Student: What is the target, and where does the binder sit?

Tutor: It is a winged helix-turn-helix transcriptional regulator from Spirochaetales. The site is mostly helical, mixing hydrophobic patches with polar and charged residues. All structures and effects on binding here come from computation, not experiment.

Student: The target sequence is: MSRNTPHIVLTLKILTNLFSRKLEEGIRKEVGNPITPAQAQILSFFGRTKRVSIPQREIQKEFGIRGSTAANILRLMEKNNLISRSPRATDARQNMVTLTETSQELCKQHLAFFQEFEQTLQSDLSEEELKQFFAITEKLKKNLE

The starting design, a 63-residue minibinder, is: SISIFGKFLLASKKGAELALTIVFYIDWKIAESDDDDDEEVKKLRKEARELAKEARKVLRENQ

Structure prediction before any mutation:
Amino acid sequence: MSRNTPHIVLTLKILTNLFSRKLEEGIRKEVGNPITPAQAQILSFFGRTKRVSIPQREIQKEFGIRGSTAANILRLMEKNNLISRSPRATDARQNMVTLTETSQELCKQHLAFFQEFEQTLQSDLSEEELKQFFAITEKLKKNLE
Amino acid sequence: SISIFGKFLLASKKGAELALTIVFYIDWKIAESDDDDDEEVKKLRKEARELAKEARKVLRENQ
Repeated sequence: MSRNTPHIVLTLKILTNLFSRKLEEGIRKEVGNPITPAQAQILSFFGRTKRVSIPQREIQKEFGIRGSTAANILRLMEKNNLISRSPRATDARQNMVTLTETSQELCKQHLAFFQEFEQTLQSDLSEEELKQFFAITEKLKKNLE
Repeated sequence: SISIFGKFLLASKKGAELALTIVFYIDWKIAESDDDDDEEVKKLRKEARELAKEARKVLRENQ
């Protein structure tokens, strides 16, 4: 075997640190007004469910099990025009939470940044190198299960 | 289970915050696809949910 083969663990640690630094810097510079971790959790729920309007009770239930702050985050997001709240058509005592155009544009900016970042990572890699990289990472994942 | 990159990312508060932003990207990237039955999409969705769960735990413990 190669006497100078680098350690996989060290290489992955170095790459993770570089990814973290470059992602954080790039989001701050390219997105302009990045989403907070709290906003990301709620916006993730809309993305994951493929819904643009969700009952407030459902959002609070999703995050109430994980913490008591979801209602406060929604209030701040509404104040900042990232969501709007309106009475539910079938029961006016319940509110629907709807993504605004502002938040949809913010999501598009993040998505575009991540897509460009991925393209940059792959820019000097051949199709064969990419195929080998993903095959190797699958083997590593299996060894860690 | 969490990927090896996820484990390294979750070693710090900043890394956990970034993980939530990465999960946000993954969730919205999957939303562009109409192929919910794709096994690779299902796997990625599961991995993203696990990463977000662990990231929230790290952030609660570091308040």

Binder Glu17 rests against target Pro37. With glutamine in place of Glu17, which binds more strongly, the mutant or the starting design?

Tutor: Neither; they are predicted to be equivalent. Glutamine keeps the contact, so the charge seems dispensable.

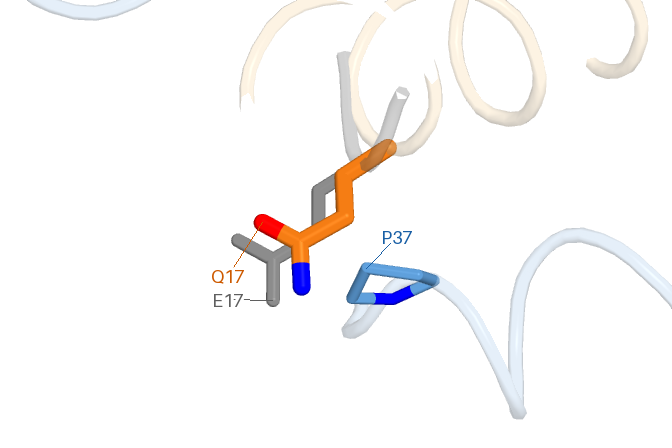
Glutamine in place of Glu17 beside target Pro37, with the old side chain gray, the new one orange and target residues blue. The close-ups each come from a single predicted structure, whose polar contacts are dashed; the description keeps to bonds found in a majority of the models.

Student: Binder Phe8 touches target Leu12, Lys13 and Thr16. Where does methionine in its place land?

Tutor: On par, by prediction. Methionine keeps those neighbours and reaches target Val9, suggesting that a ring is unnecessary.

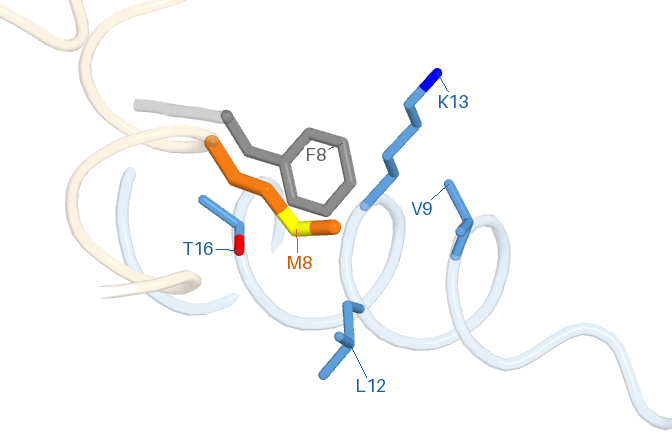
Methionine in place of Phe8, with target Val9, Leu12, Lys13 and Thr16.

Student: Binder Glu47 forms a salt bridge with target Lys141. Gain, loss or no change from lysine in place of Glu47?

Tutor: A predicted loss. The mutant has no reliable pose, but attraction to Lys141 plausibly turns into repulsion.

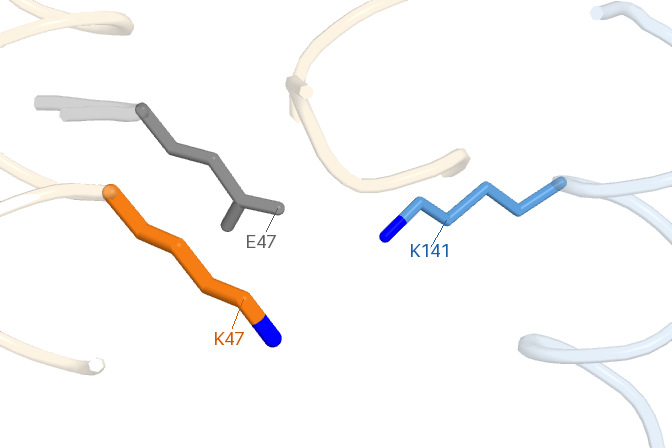
Lysine in place of Glu47, with target Lys141.

Student: Binder Thr21 touches target Phe114. Is histidine in its place likely to hurt?

Tutor: No, predicted binding stays about the same. Histidine meets target Ile27, Ile35 and His110, with a backbone hydrogen bond to the last, but leaves Phe114, perhaps an even trade. The starting design remains the current lead.

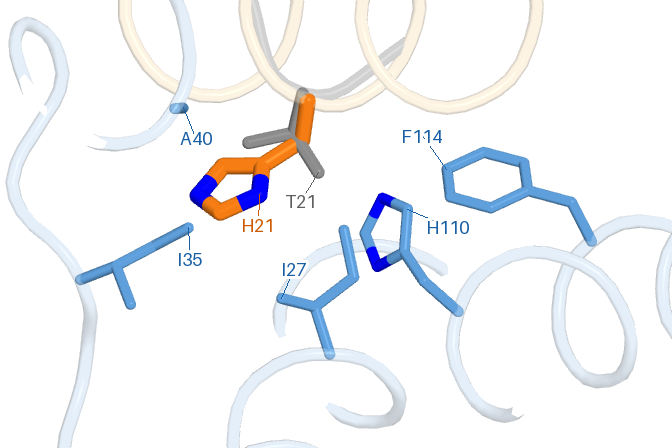
Histidine in place of Thr21, with target Ile27, Ile35, His110 and Phe114.

Student: Binder Phe24 sits among target Ile35, Ala40, Leu43, Cys107 and His110, with a backbone hydrogen bond to Ser44. Is tryptophan in its place beneficial, detrimental or neutral?

Tutor: Beneficial, as modelled, and it becomes the current lead. Tryptophan loses that bond but packs against Ser44 and Leu106 as well, probably filling the pocket better. Binder Thr21 and Arg56 also gain hydrogen bonds to target His110 and Gln41, respectively.

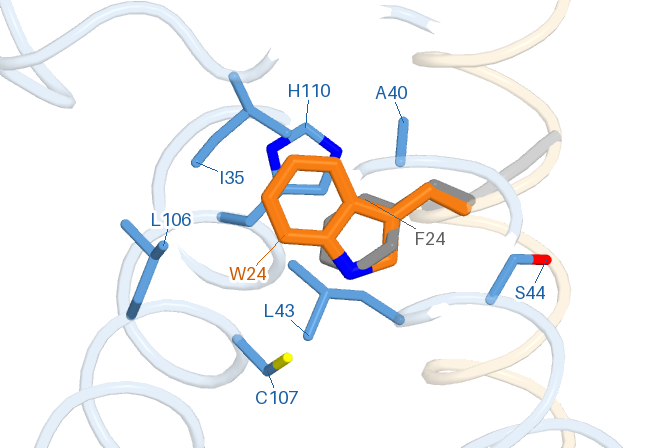
Tryptophan in place of Phe24, with target Ile35, Leu43, Ser44, Leu106, Cys107 and His110.

Student: Binder Ile4 contacts target Leu12 and Leu144. How does leucine in its place rank against the current lead?

Tutor: They look equivalent in the predictions. Leucine touches the same residues, as one might expect of an equally sized hydrophobic side chain.

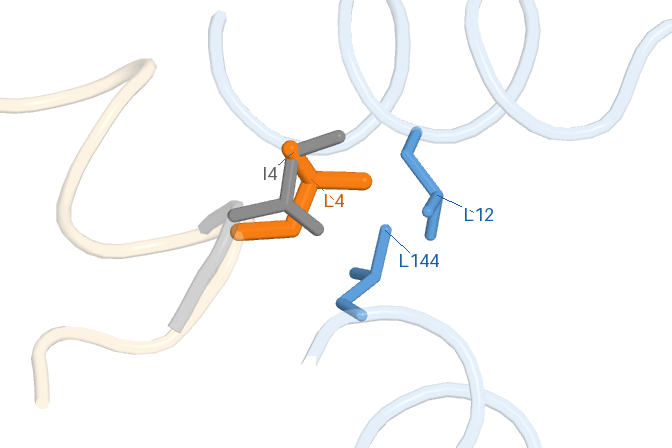
Leucine in place of Ile4, with target Leu12 and Leu144.

Student: Binder Trp24 occupies its pocket, and binder Arg49 lies against the like-charged target Arg48. Where do phenylalanine in place of Trp24 and glutamate in place of Arg49 land together?

Tutor: Below the current lead, by prediction. Phenylalanine gives up target Leu106, binder Thr21 loses its hydrogen bond, and glutamate finds no steady partner. The smaller ring is a likely cause, given the earlier comparison, though glutamate's share is unknown.

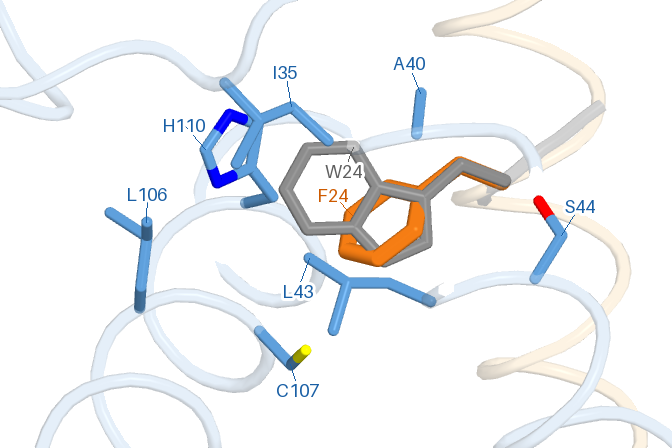
Phenylalanine in place of Trp24, with target Ile35, Leu43, Leu106 and His110.

Student: Binder Asp27 hydrogen-bonds to target Ser44 and forms a salt bridge with Arg48. Gain, loss or no change from valine in its place?

Tutor: A large predicted loss, with no dependable pose. Valine can make neither interaction, which probably leaves those polar groups unsatisfied.

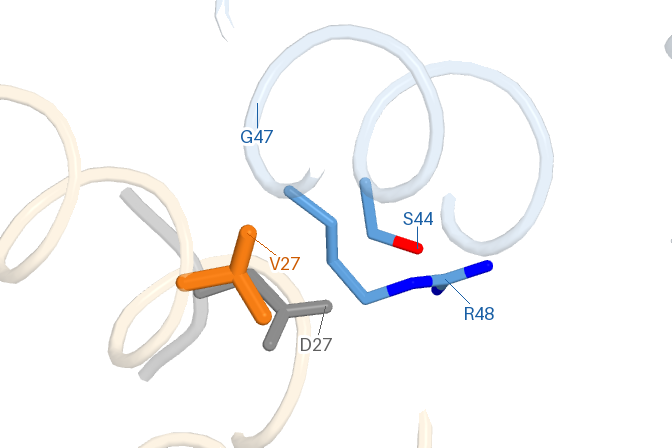
Valine in place of Asp27, with target Ser44, Gly47 and Arg48.

Student: Binder Phe5 touches target Leu12. Binder Trp28 hydrogen-bonds to the backbone of target Leu43 and contacts Phe46, Gly47, Leu99, Cys107 and Leu111. Would leucine in place of Phe5 plus isoleucine in place of Trp28 hurt?

Tutor: Yes, severely, the predictions say, and no convincing pose emerges. Isoleucine lacks tryptophan's broad ring and hydrogen-bond donor, a plausible cause, but the substitutions cannot be separated.

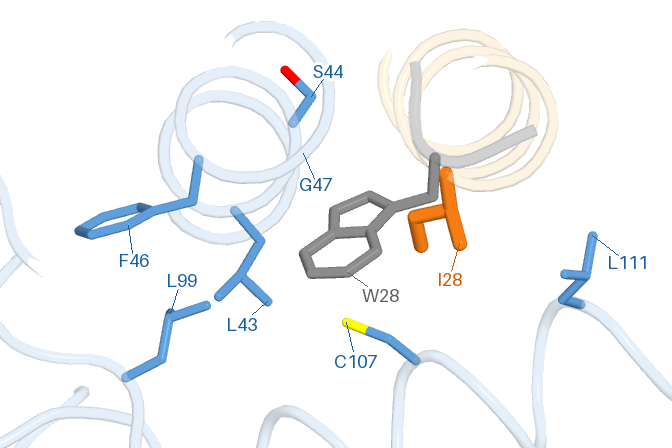
Isoleucine in place of Trp28, with target Leu43, Phe46, Gly47, Leu99 and Cys107.

Student: Binder Leu18 touches target Ser20 and Leu23, and binder Asp27 pairs with target Ser44 and Arg48. Which label fits tyrosine in place of Leu18 with asparagine in place of Asp27?

Tutor: Detrimental, as computed. The binder shifts, and tyrosine meets target Leu23, Glu24, Ile27 and Phe114. Asparagine stays nearby without the salt bridge or hydrogen bond. Either added bulk or lost charge could be responsible.

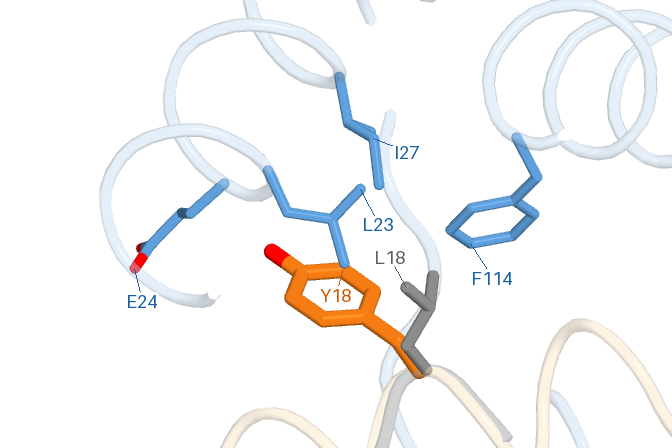
Tyrosine in place of Leu18, with the old binder laid onto the new pose, near target Leu23, Glu24, Ile27 and Phe114.

Student: Binder Leu20 lies against target Pro37 and Gln41. Which binds more strongly, the current lead or a mutant with aspartate in place of Leu20?

Tutor: The current lead, by a wide predicted margin. The mutant's placement is uncertain, but burying a charge where leucine packed is probably costly.

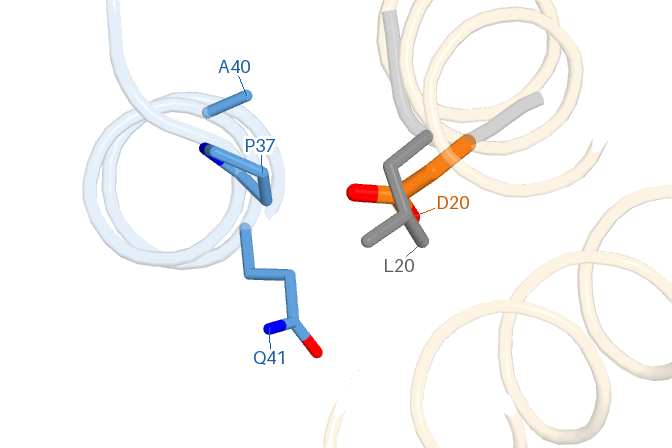
Aspartate in place of Leu20, laid onto the earlier design's pose, with target Pro37, Ala40 and Gln41.

Student: Binder Phe5 touches target Leu12, and binder Leu18 touches target Ser20 and Leu23. Where does tryptophan in place of Phe5 with arginine in place of Leu18 land?

Tutor: Far below the current lead in predicted binding, without a trustworthy pose. Tryptophan may crowd its site, or arginine may suit the Leu23 patch poorly; neither is isolated.

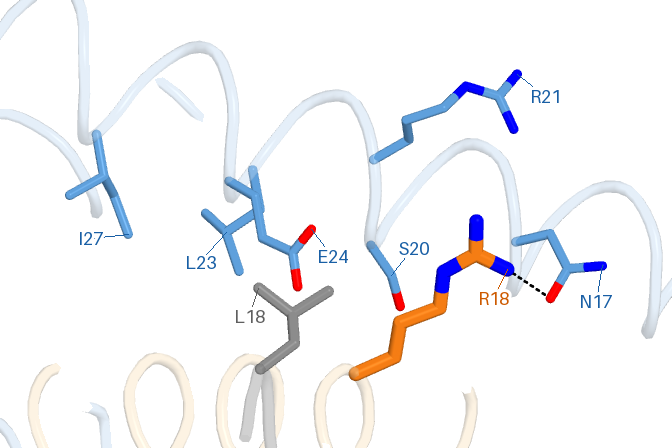
Arginine in place of Leu18, with target Ser20, Arg21, Leu23 and Glu24.

Student: Binder Phe8 contacts target Leu12, Lys13 and Thr16, while the binder's loop residue Asp38 has no steady target contact. Gain, loss or no change from leucine in place of Phe8 with serine in place of Asp38?

Tutor: A predicted gain, and both are carried forward. Leucine keeps Leu12 and Thr16, serine has no steady partner, and binder Thr21 picks up target Ile27. These contacts do not clearly explain the gain, and neither substitution can take the credit alone.

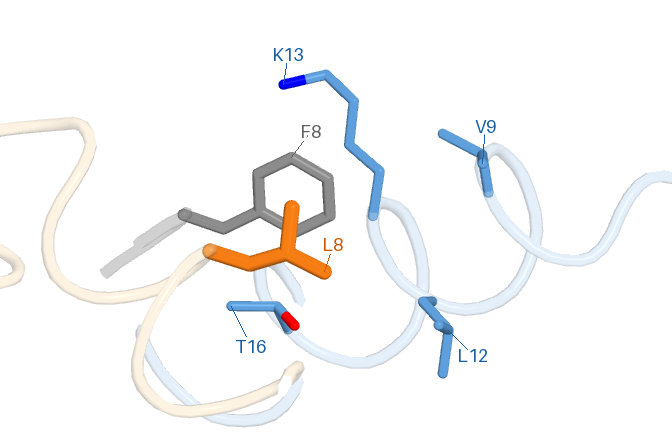
Leucine in place of Phe8, with target Val9, Leu12, Lys13 and Thr16.

Student: Binder Trp24 is still in its pocket, and binder Arg49 beside target Arg48. Would phenylalanine in place of Trp24 plus lysine in place of Arg49 hurt?

Tutor: Yes, it is expected to hurt greatly. Phenylalanine loses target Ala40 and Leu106, lysine makes no lasting contact, and binder Thr21 loses target Ile27 and its bond to His110. An underfilled pocket fits again, although removing Arg49 may contribute.

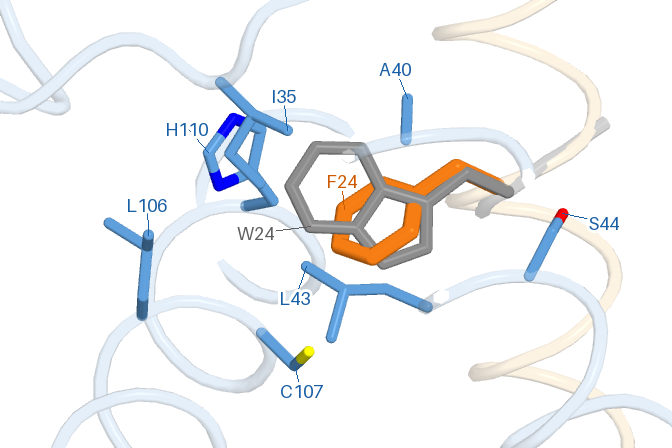
Phenylalanine in place of Trp24, with target Ala40, Leu43, Leu106 and His110.

Student: Binder Thr21 now touches target Ile27 and has a backbone hydrogen bond to His110. On this lead, is histidine in place of Thr21 beneficial, detrimental or neutral?

Tutor: Beneficial, by prediction, so it joins the current lead. Histidine keeps Ile27, hydrogen-bonds to His110 and adds target Phe114. The same substitution was neutral earlier, so its value seems to depend on the intervening changes, perhaps the nearby Trp24.

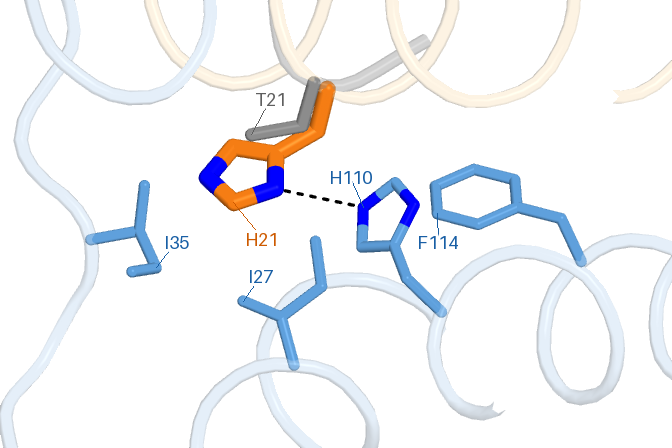
Histidine in place of Thr21, with target Ile27, Ile35, His110 and Phe114.

Student: Binder Glu40 has no steady target contact. How does aspartate in its place rank against the current lead?

Tutor: They are predicted to be equivalent. Aspartate keeps the charge and also stays clear of the target, so the lead is unchanged.

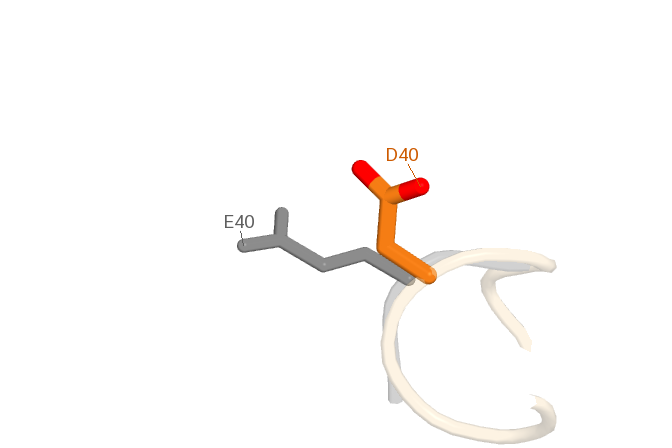
Aspartate in place of Glu40, with no target residue close enough to draw.

Student: The binder's loop residue Asp36 forms a salt bridge with target Lys50. Where does lysine in its place land?

Tutor: On par, as modelled, and it is not kept. Lysine lies against Lys50 despite their like charges. A bridge between loops may be too flexible and exposed to matter much.

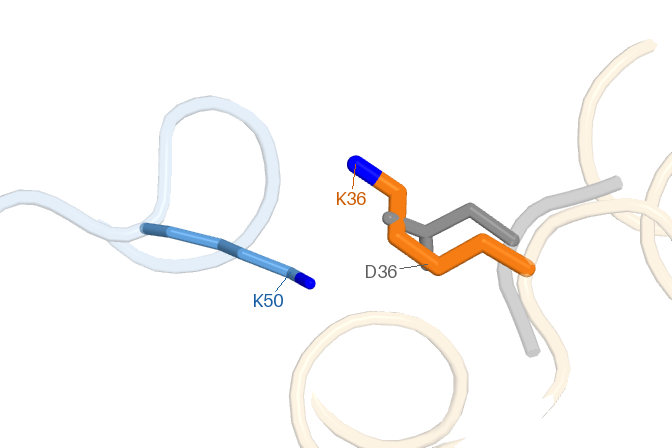
Lysine in place of Asp36, with target Lys50.

Student: Binder Asp27 bonds with target Ser44 and Arg48, and binder Arg56 hydrogen-bonds to target Gln41. Gain, loss or no change from alanine in place of Asp27 with leucine in place of Arg56?

Tutor: A large predicted loss. Alanine makes a backbone hydrogen bond with Arg48 but loses the salt bridge and the Ser44 bond, while leucine merely touches Gln41. Both may matter, though valine alone at 27 already points to the aspartate.

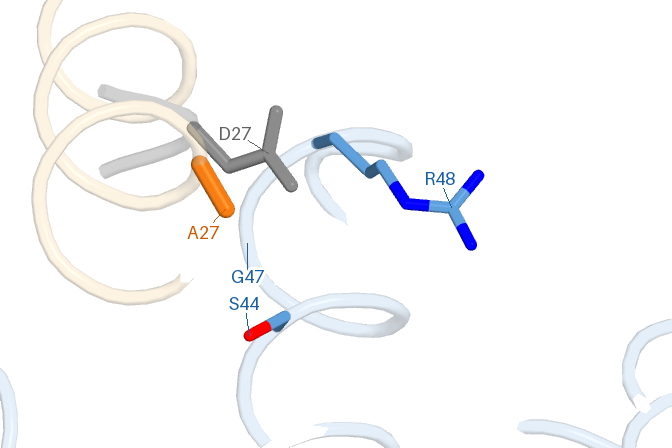
Alanine in place of Asp27, with target Ser44, Gly47 and Arg48.

Student: Which design comes out best overall?

Tutor: The one carrying Leu8, His21, Trp24 and Ser38, predicted to bind far better than the start, with a confidently modelled interface.

Its sequence is: SISIFGKLLLASKKGAELALHIVWYIDWKIAESDDDDSEEVKKLRKEARELAKEARKVLRENQ

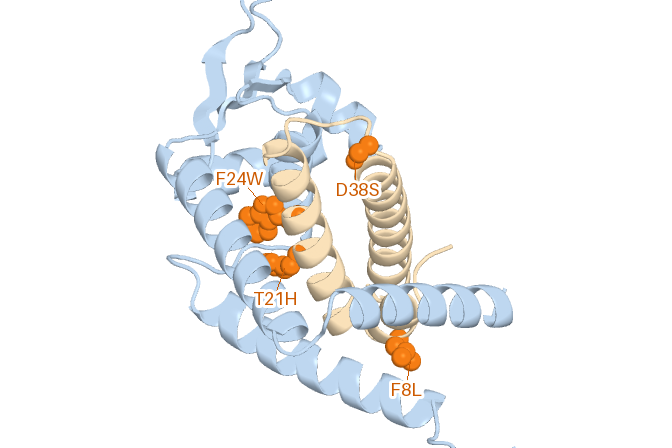
The final complex, with the target pale blue, the binder pale orange and side chains that differ from the start as orange spheres.

Student: So what does this target want from a binder?

Tutor: The predictions favor an interface built on the binder's second helix. They prefer tryptophan at 24 for the pocket around target Leu43, Leu106 and Cys107, aspartate at 27 facing target Ser44 and Arg48, and hydrophobic leucine at 20 against target Pro37. In the final background, histidine at 21 suits target His110 and Phe114. Binder Trp28, Leu18 and Phe5 look worth keeping, though they were changed only in paired substitutions.

Binder positions 4 and 8 accept the hydrophobic alternatives tried, and 17, 36 and 40 appear tolerant. The predictions argue against shrinking the ring at 24, removing the acid at 27, burying a charge at 20, or putting lysine at 47 near target Lys141.